Biochemist: The target is a DUF7718 domain-containing protein from Halobacteria, possibly just one domain of it, and the binder is a nanobody.

Target: MAKLYSRLLGHYDGQPYFISVSVSPNINTVEDFSVAVHYNDPNTEREVQIARIDTAHETVHFDRLYKRNQPKDTNVDFSVWDAEQHLEENWRQYASTYAENHAD

Starting nanobody: EVQLVESGGGLVKPGGSLRLSCAASGFTFSANPMAWFRQAPGKEREFVSAIRKDGRTNYVDSVKGRFTISRDNAKNSLYLQMNSLRAEDTAVYYCAAALQTARKYGFTFYWGQGTLVTVSS

This is the structural model for those sequences.
């Protein structure tokens, strides 16, 4: 996938969180998208995604990676713009839930 | 055919203001989200701001509070009011329209030619 953009959402518990929009096959002609909320783990220096909304087989699904069992919602009808807006509006709650589920 | 024509770029001192315009034709303007992107020399094109058909907006954090995106559906025009300009805002600014393809969640960006904004002392 090609990155359309990435931007800072804000900070939670001293950590910066980002939203990234990626598209395929390229930025000019988009067949598939993925919108993810993520941070960089300071201990491993790796990107950790906590929530993702993306396309597969002409459907959109929401991967709730912040939950322990990481469930998927497969009947979500989001445009890329709806997905980005949803995650921007809710990312702090998802980050809080992620922190609770991964404490200790 | 889709056409997007940007205007309003120029040379401005830090702290100054510019207003960019984009005249659109060849598609139903009011039914589509519109966006501004920019590309600084030697860098990849980056998102600046978008406005949805319902008027909701979002901005990259580096411009939030300084830039205002707006649209006038009666004039098929998109605008970007840029205030408190900084040297790092120097870039070619592109108007973009995201038009849905035959795929349900697919879209194609249509791009204008760009308008150069230079912020320099």
């Amino acid at each position: 996938m090609a990155k359309l953009y990435s931007r800072l959402l804000g900070h939670y518990d001293g950590q910066p969180y980002f939203i990234s929009v990626s598209v395929s096959p390229n930025i000019n002609t988009v067949e598939d998208f993925s919108v993810a909320v993520h941070y960089n783990d300071p201990n491993t220096e790796r990107e950790v995604q906590i929530a993702r909304i993306d396309t597969a087989h002409e459907t959109v699904h929401f991967d709730r990676l912040y939950k322990r069992n990481q469930p998927k919602d497969t009947n979500v009808d989001f445009s890329v713009w709806d997905a980005e807006q949803h995650l921007e509006e809710n990312w702090r709650q998802y980050a809080s839930t992620y922190a609770e589920n991964h404490a200790d | 055919e889709v056409q997007l024509v940007e205007s309003g770029g120029g040379l401005v001192k830090p702290g100054g203001s510019l207003r960019l315009s984009c005249a659109a034709s060849g598609f139903t303007f009011s039914a589509n989200p519109m966006a501004w992107f920019r590309q600084a020399p030697g860098k990849e094109r980056e998102f600046v701001s978008a406005i949805r058909k319902d008027g909701r907006t979002n901005y990259v954090d580096s411009v939030k509070g300084r830039f205002t995106i707006s649209r006038d559906n009666a004039k098929n025009s998109l605008y970007l009011q840029m205030n408190s300009l900084r040297a790092e805002d120097t870039a070619v600014y592109y108007c973009a329209a995201a038009l849905q393809t035959a795929r349900k969640y697919g879209f194609t960006f249509y791009w204008g030619q760009g308008t150069l904004v230079t912020v320099s002392s």

Numbering runs sequentially along each chain, without an antibody scheme. How does this design sit?

Structural biologist: Every structure and effect we discuss is computed, and none rests on a binding measurement. The nanobody's CDR3 lies along the target, with Phe107 and Phe109 hydrogen-bonded, backbone to backbone, to target Val30 and Asn28. Their rings cover a hydrophobic patch of target Leu4, Val30, Val80 and Trp81, while binder Tyr105 rests near target Thr55 and Val60. In CDR2, Arg52 forms a salt bridge with target Asp82. Framework Phe37 and Phe47 meet target Leu4 and Tyr5.

Biochemist: Each step starts from the best design so far. What do R56Q in CDR2 and F109P in CDR3 do?

Structural biologist: They are predicted to be very harmful. Binder Arg56 lies against target Gln85, and Phe109 against target Leu4 and Trp81, but the mutant cannot be placed reliably. Proline lacks an amide hydrogen and may disrupt the backbone pairing with target Asn28, though either mutation could contribute.

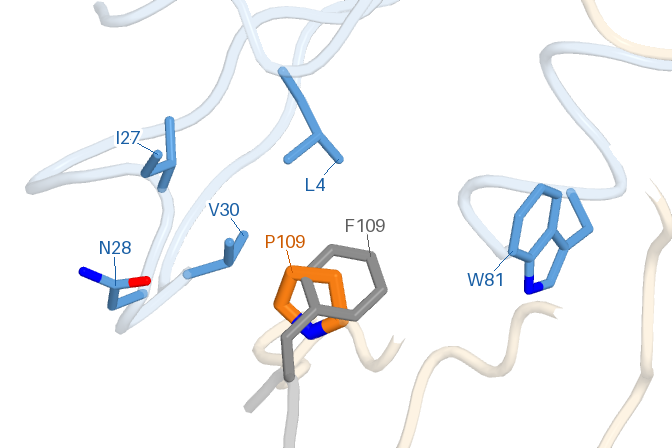
F109P beside target Leu4, Asn28 and Trp81, with the old side chain gray, the new one orange and target residues blue. In every panel, a dashed line is a polar contact in that particular model; the text goes by what most predictions agree on, which may be fewer bonds.

Biochemist: What about F109M alone?

Structural biologist: That is predicted to be helpful, and it carries forward. Methionine keeps the backbone bond to target Asn28 and the contact with Leu4, while trading Trp81 for Ile27. A flexible hydrophobic chain may fit here more easily than a rigid ring.

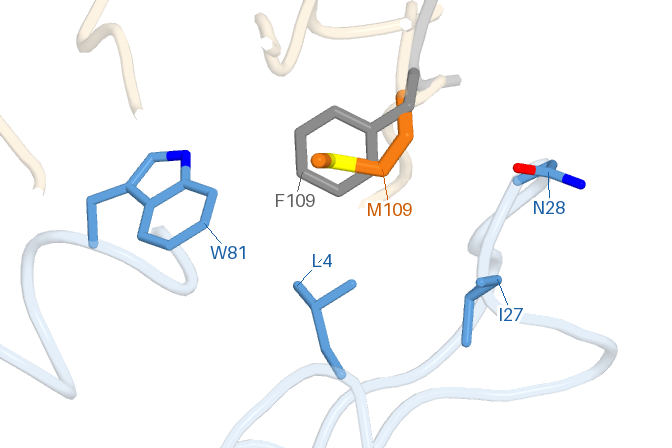
F109M with target Leu4, Ile27, Asn28 and Trp81.

Biochemist: And A31D in CDR1 with M109F?

Structural biologist: The pair is predicted to be harmful, so Met109 stays. Binder position 31 makes no lasting contact either way. Phenylalanine retains target Leu4 and Asn28 but gives up Ile27, which is consistent with the previous step.

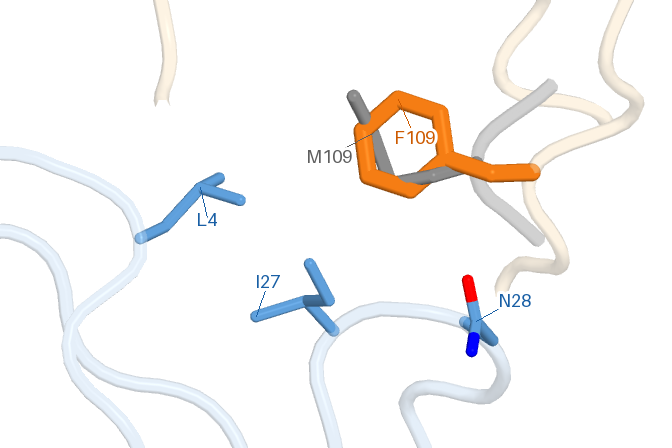
M109F with target Leu4, Ile27 and Asn28.

Biochemist: How do N58Y in CDR2 and Q100Y in CDR3 fare?

Structural biologist: They are predicted to be harmful and are dropped. Binder Asn58 touches target Arg7 and hydrogen-bonds to Glu88, whereas tyrosine only leans on Glu88. Binder Tyr100 gains a hydrogen bond to target Ser79, where glutamine has no steady partner, so a new contact need not mean a better design.

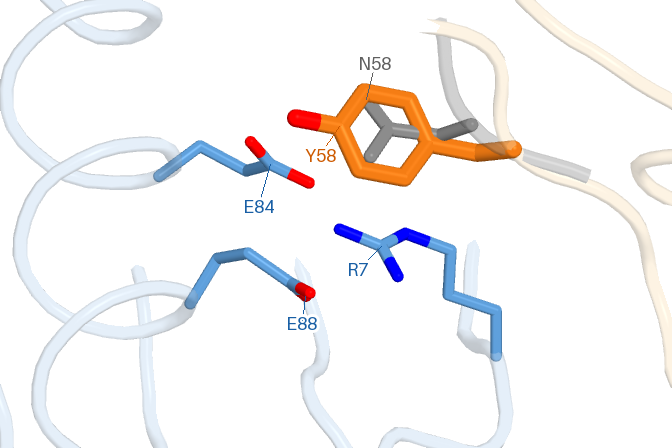
N58Y with target Arg7, Glu84 and Glu88.

Biochemist: What happens with F107Y in CDR3?

Structural biologist: Here it is predicted to be very harmful, and it is not kept. Phenylalanine sits against target Val30, Val80 and Trp81, and with tyrosine no convincing complex emerges. The added hydroxyl may be hard to accommodate in this version of the nanobody.

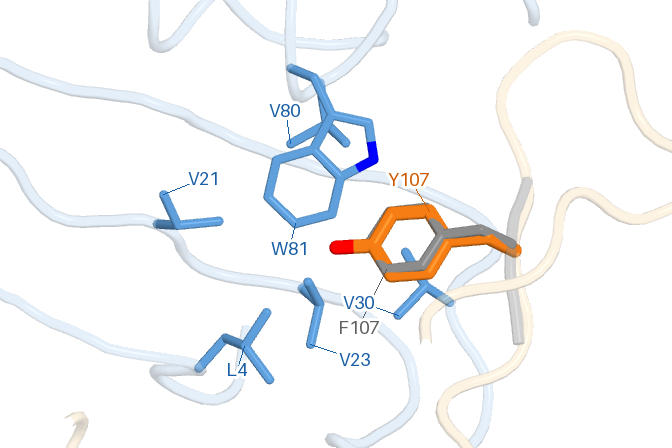
F107Y among target Leu4, Val30, Val80 and Trp81.

Biochemist: And R103Y with K104E, in the same loop?

Structural biologist: This step is predicted to be very harmful and is discarded. Binder position 103 touches target Glu31 either way. Lysine at 104 only grazes target Asp77, but glutamate puts a negative charge beside it, and binder Tyr105 loses its hydrogen bond to that aspartate. Repulsion plausibly contributes.

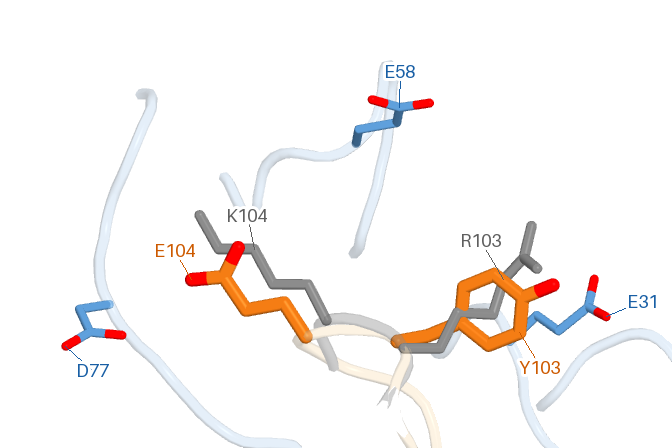
R103Y and K104E with target Glu31, Glu58 and Asp77.

Biochemist: What about R56F in CDR2 with G106M in CDR3?

Structural biologist: Together they are predicted to be helpful, and both join the best design so far. Binder position 56 shifts from target Gln85 to Glu88, and methionine rests on target Glu31, which glycine hardly reaches. Both may cover the nonpolar stems of these glutamates. Binder Lys104 also gains a hydrogen bond to the backbone of target Asp77, while binder Tyr105 loses its bond to that residue. Neither mutation can take sole credit.

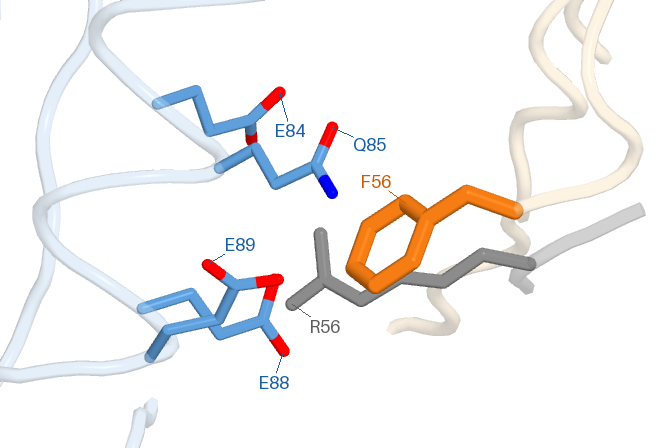
R56F with target Glu84, Gln85, Glu88 and Glu89.

Biochemist: How about Y105K with F107M?

Structural biologist: They are predicted to be very harmful, so neither stays. Binder Lys105 gains a salt bridge to target Asp32, but loses tyrosine's contact with target Phe33 and its hydrogen bond to the Glu58 backbone. Binder Met107 keeps the same partners as phenylalanine. Losing either ring may loosen the packing.

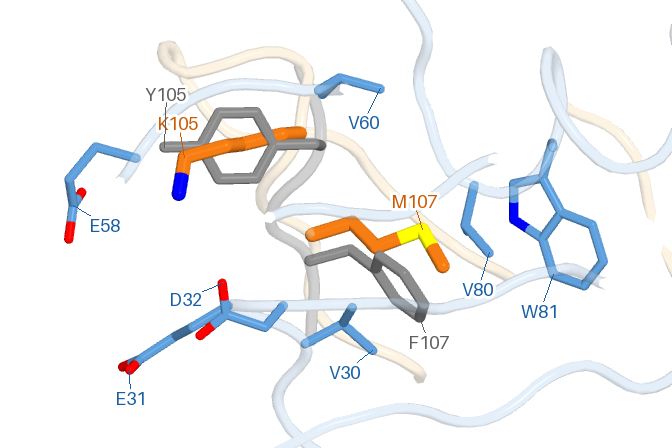
Y105K and F107M with target Val30, Asp32, Glu58, Val60 and Trp81.

Biochemist: And Y105R with M109I?

Structural biologist: That pair is also predicted to be very harmful and is set aside. Arginine pairs with target Asp32 and bonds to the Glu31 backbone, but leaves Val60. Isoleucine touches target Leu4 and Ile27 and keeps the backbone bond, while binder Phe107 loses target Trp81. The new polar contacts may not repay the disturbed hydrophobic packing.

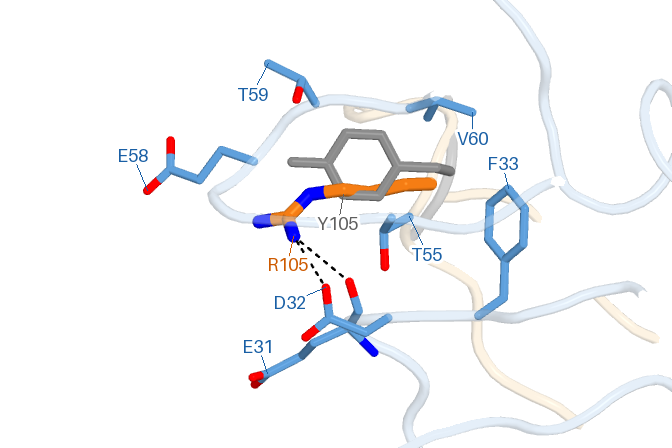
Y105R with target Glu31, Asp32, Phe33 and Val60.

Biochemist: What do F56R and K104H do?

Structural biologist: They are predicted to be harmful and are not retained. Binder Arg56 gains a salt bridge to target Glu89. However, binder Lys104 now pairs with target Asp77 and Asp82, whereas histidine touches only target Phe78. Being shorter and mostly neutral, it probably suits that acidic patch less well.

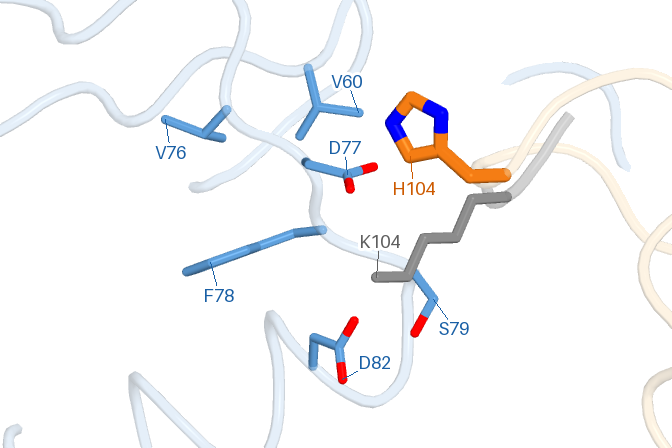
K104H with target Asp77, Phe78, Ser79 and Asp82.

Biochemist: And Y59Q in CDR2 with M109H?

Structural biologist: These are predicted to be very harmful and are dropped. Binder Tyr59 only brushes target Arg7, while Met109 lies against target Ile27 and Asn28. The mutant has no dependable placement, so it is only an inference that polar histidine suits this site poorly.

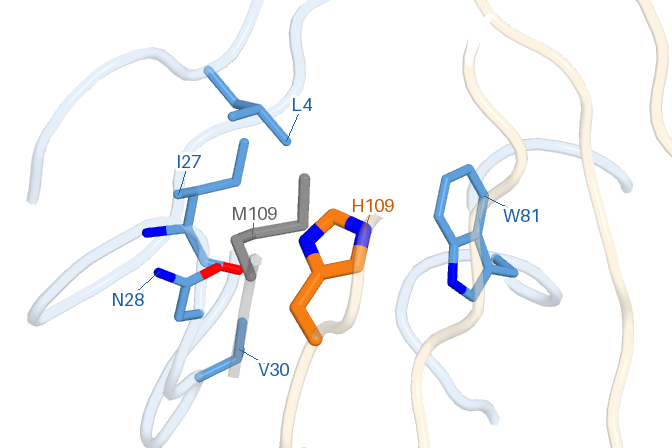
M109H with target Leu4, Ile27, Asn28 and Trp81.

Biochemist: What does M109F do on its own now?

Structural biologist: It is predicted to be very harmful, so methionine remains. The ring reaches target Leu4 and Trp81 and preserves the Asn28 backbone bond, but again loses Ile27. Binder Lys64 also comes near the like-charged target Arg7. These changes do not readily explain so large an effect.

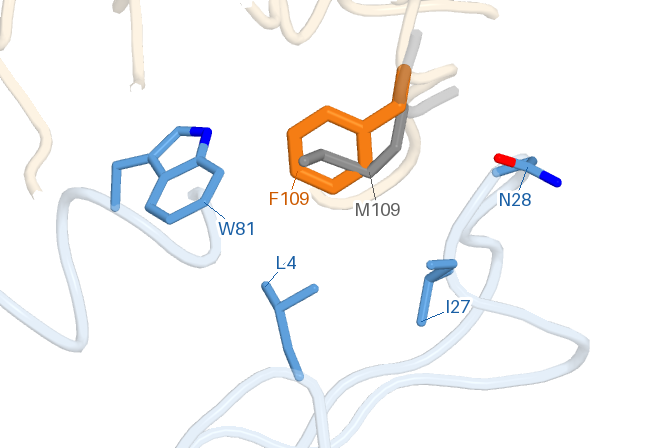
M109F with target Leu4, Ile27, Asn28 and Trp81.

Biochemist: How does R52Y with Y105R turn out?

Structural biologist: The combination is predicted to be harmful and is left behind. Binder Tyr52 keeps target Gln85 and adds a hydrogen bond to Glu84. Binder Arg105 retains tyrosine's partners and adds a bond to the backbone of target Glu31. The contacts alone do not account for the decline.

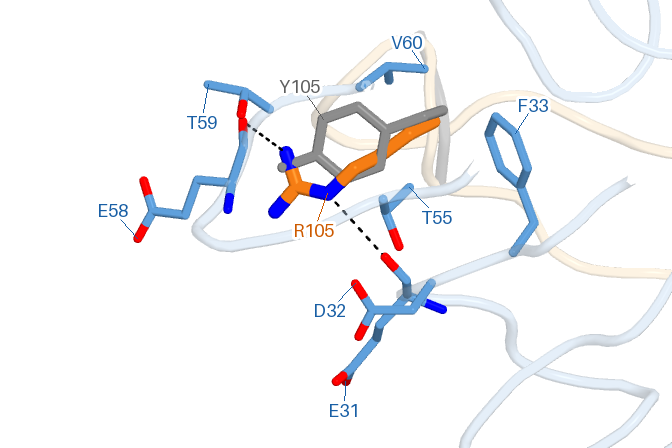
Y105R with target Glu31, Phe33, Thr55, Glu58 and Val60.

Biochemist: What about N58P with F107Y?

Structural biologist: This step is predicted to be helpful, and both mutations carry forward. Binder Pro58 keeps target Arg7 and adds Glu84, while binder Tyr107 retains all of phenylalanine's contacts. Framework Asp61 gains a hydrogen bond to the backbone of target Leu8, perhaps because proline stiffens the nearby chain. F107Y alone fares badly in the earlier design, so its effect seems to depend on context, which now includes binder Phe56, Pro58 and Met106.

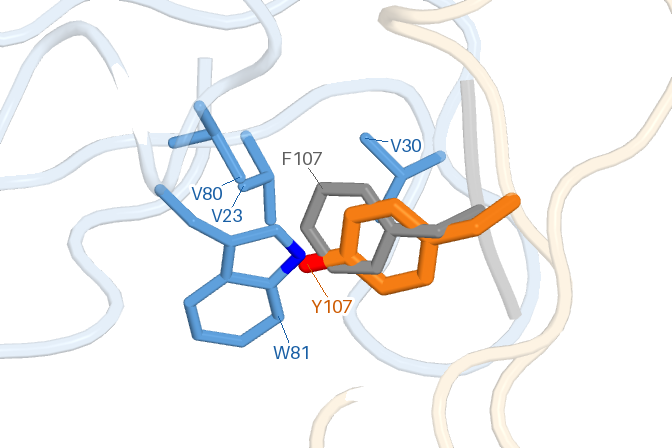
F107Y with target Val23, Val30, Val80 and Trp81.

Biochemist: And F56H with Y105I?

Structural biologist: They are predicted to be very harmful, and neither is kept. Binder Phe56 spans target Glu84, Gln85 and Glu88, whereas histidine scarcely reaches Glu88. Binder Ile105 loses target Glu31, and binder Arg52 loses its bonds to target Asp82 and Gln85. The smaller side chains may unsettle both loops.

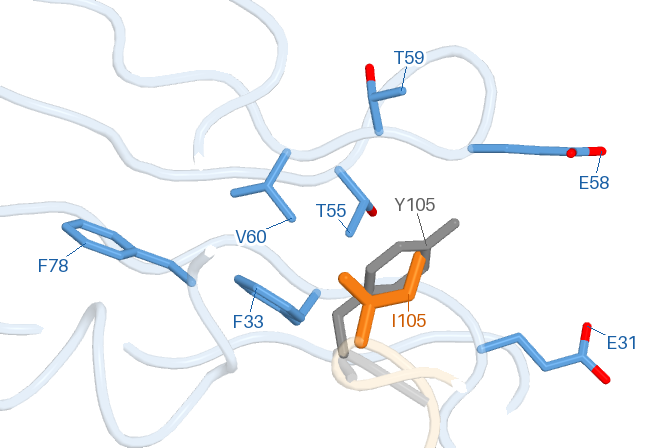
Y105I with target Glu31, Phe33, Thr55, Glu58 and Val60.

Biochemist: What follows from R52H with R103Y?

Structural biologist: They are predicted to be harmless, leaving things about level, so the best design so far stands. Binder His52 keeps target Trp81 but loses the Asp82 salt bridge and Gln85 hydrogen bond. Binder Tyr103 has no steady partner, whereas arginine pairs with target Glu58. Those salt bridges appear dispensable, perhaps because water competes for them.

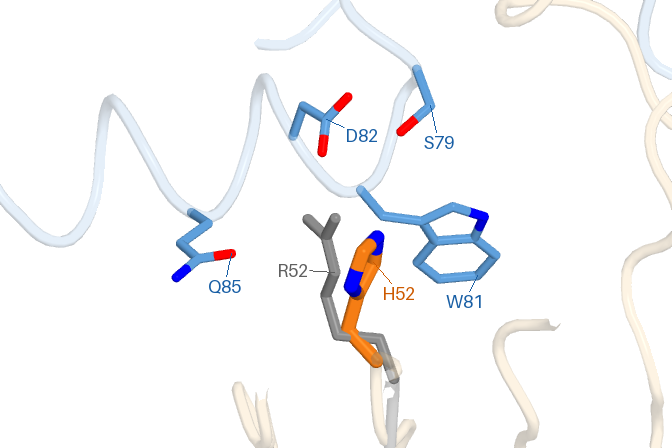
R52H with target Ser79, Trp81, Asp82 and Gln85.

Biochemist: And F56A with Y105N?

Structural biologist: The pair is predicted to be very harmful and is rejected. It removes the ring lying on the target helix around Glu88 and the ring against target Phe33 and Val60, and no reliable arrangement results. Lost packing surface is a likely cause.

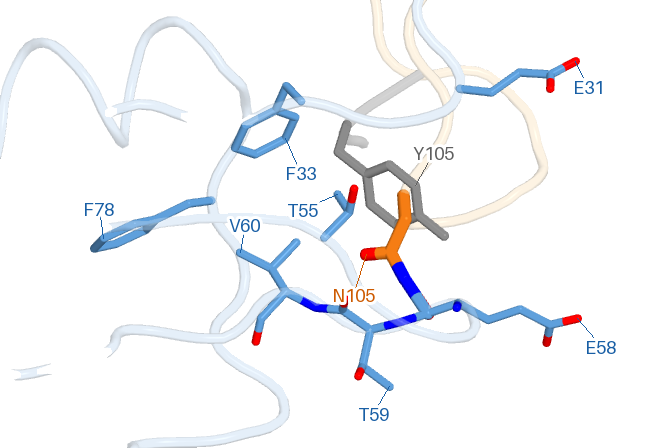
Y105N with target Phe33, Thr55, Glu58 and Val60.

Biochemist: Which design is best overall?

Structural biologist: The one carrying R56F, N58P, G106M, F107Y and F109M. It is predicted to be far better than the start, with a confidently modelled interface.

Final nanobody: EVQLVESGGGLVKPGGSLRLSCAASGFTFSANPMAWFRQAPGKEREFVSAIRKDGFTPYVDSVKGRFTISRDNAKNSLYLQMNSLRAEDTAVYYCAAALQTARKYMYTMYWGQGTLVTVSS

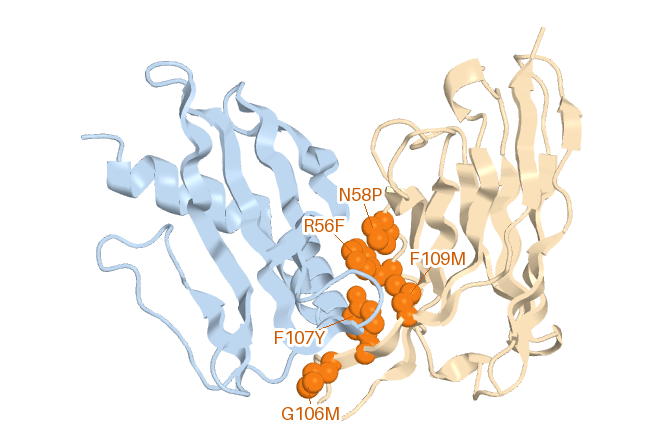
The whole final complex, with the target pale blue, the binder pale orange and side chains that differ from the start as orange spheres.

Biochemist: So what does this target want from a binder?

Structural biologist: The predictions favor a CDR3 whose positions 107 and 109 pair with the backbone of target Val30 and Asn28. They favor flexible methionine at 109 and an aromatic ring at 107 against target Val30, Val80 and Trp81, with tyrosine acceptable only in some contexts. They also favor binder Tyr105 against target Phe33 and Val60, Lys104 near target Asp77 and Asp82, Met106 on target Glu31, and Phe56 and Pro58 along the target helix, although this evidence comes from paired mutations.

They argue against phenylalanine at binder position 109 and, less certainly, proline or histidine there, an acid at 104, and smaller or charged replacements for the rings at 56 and 105. Acidic as this surface is, the predictions favor keeping close packing over trading it for extra salt bridges.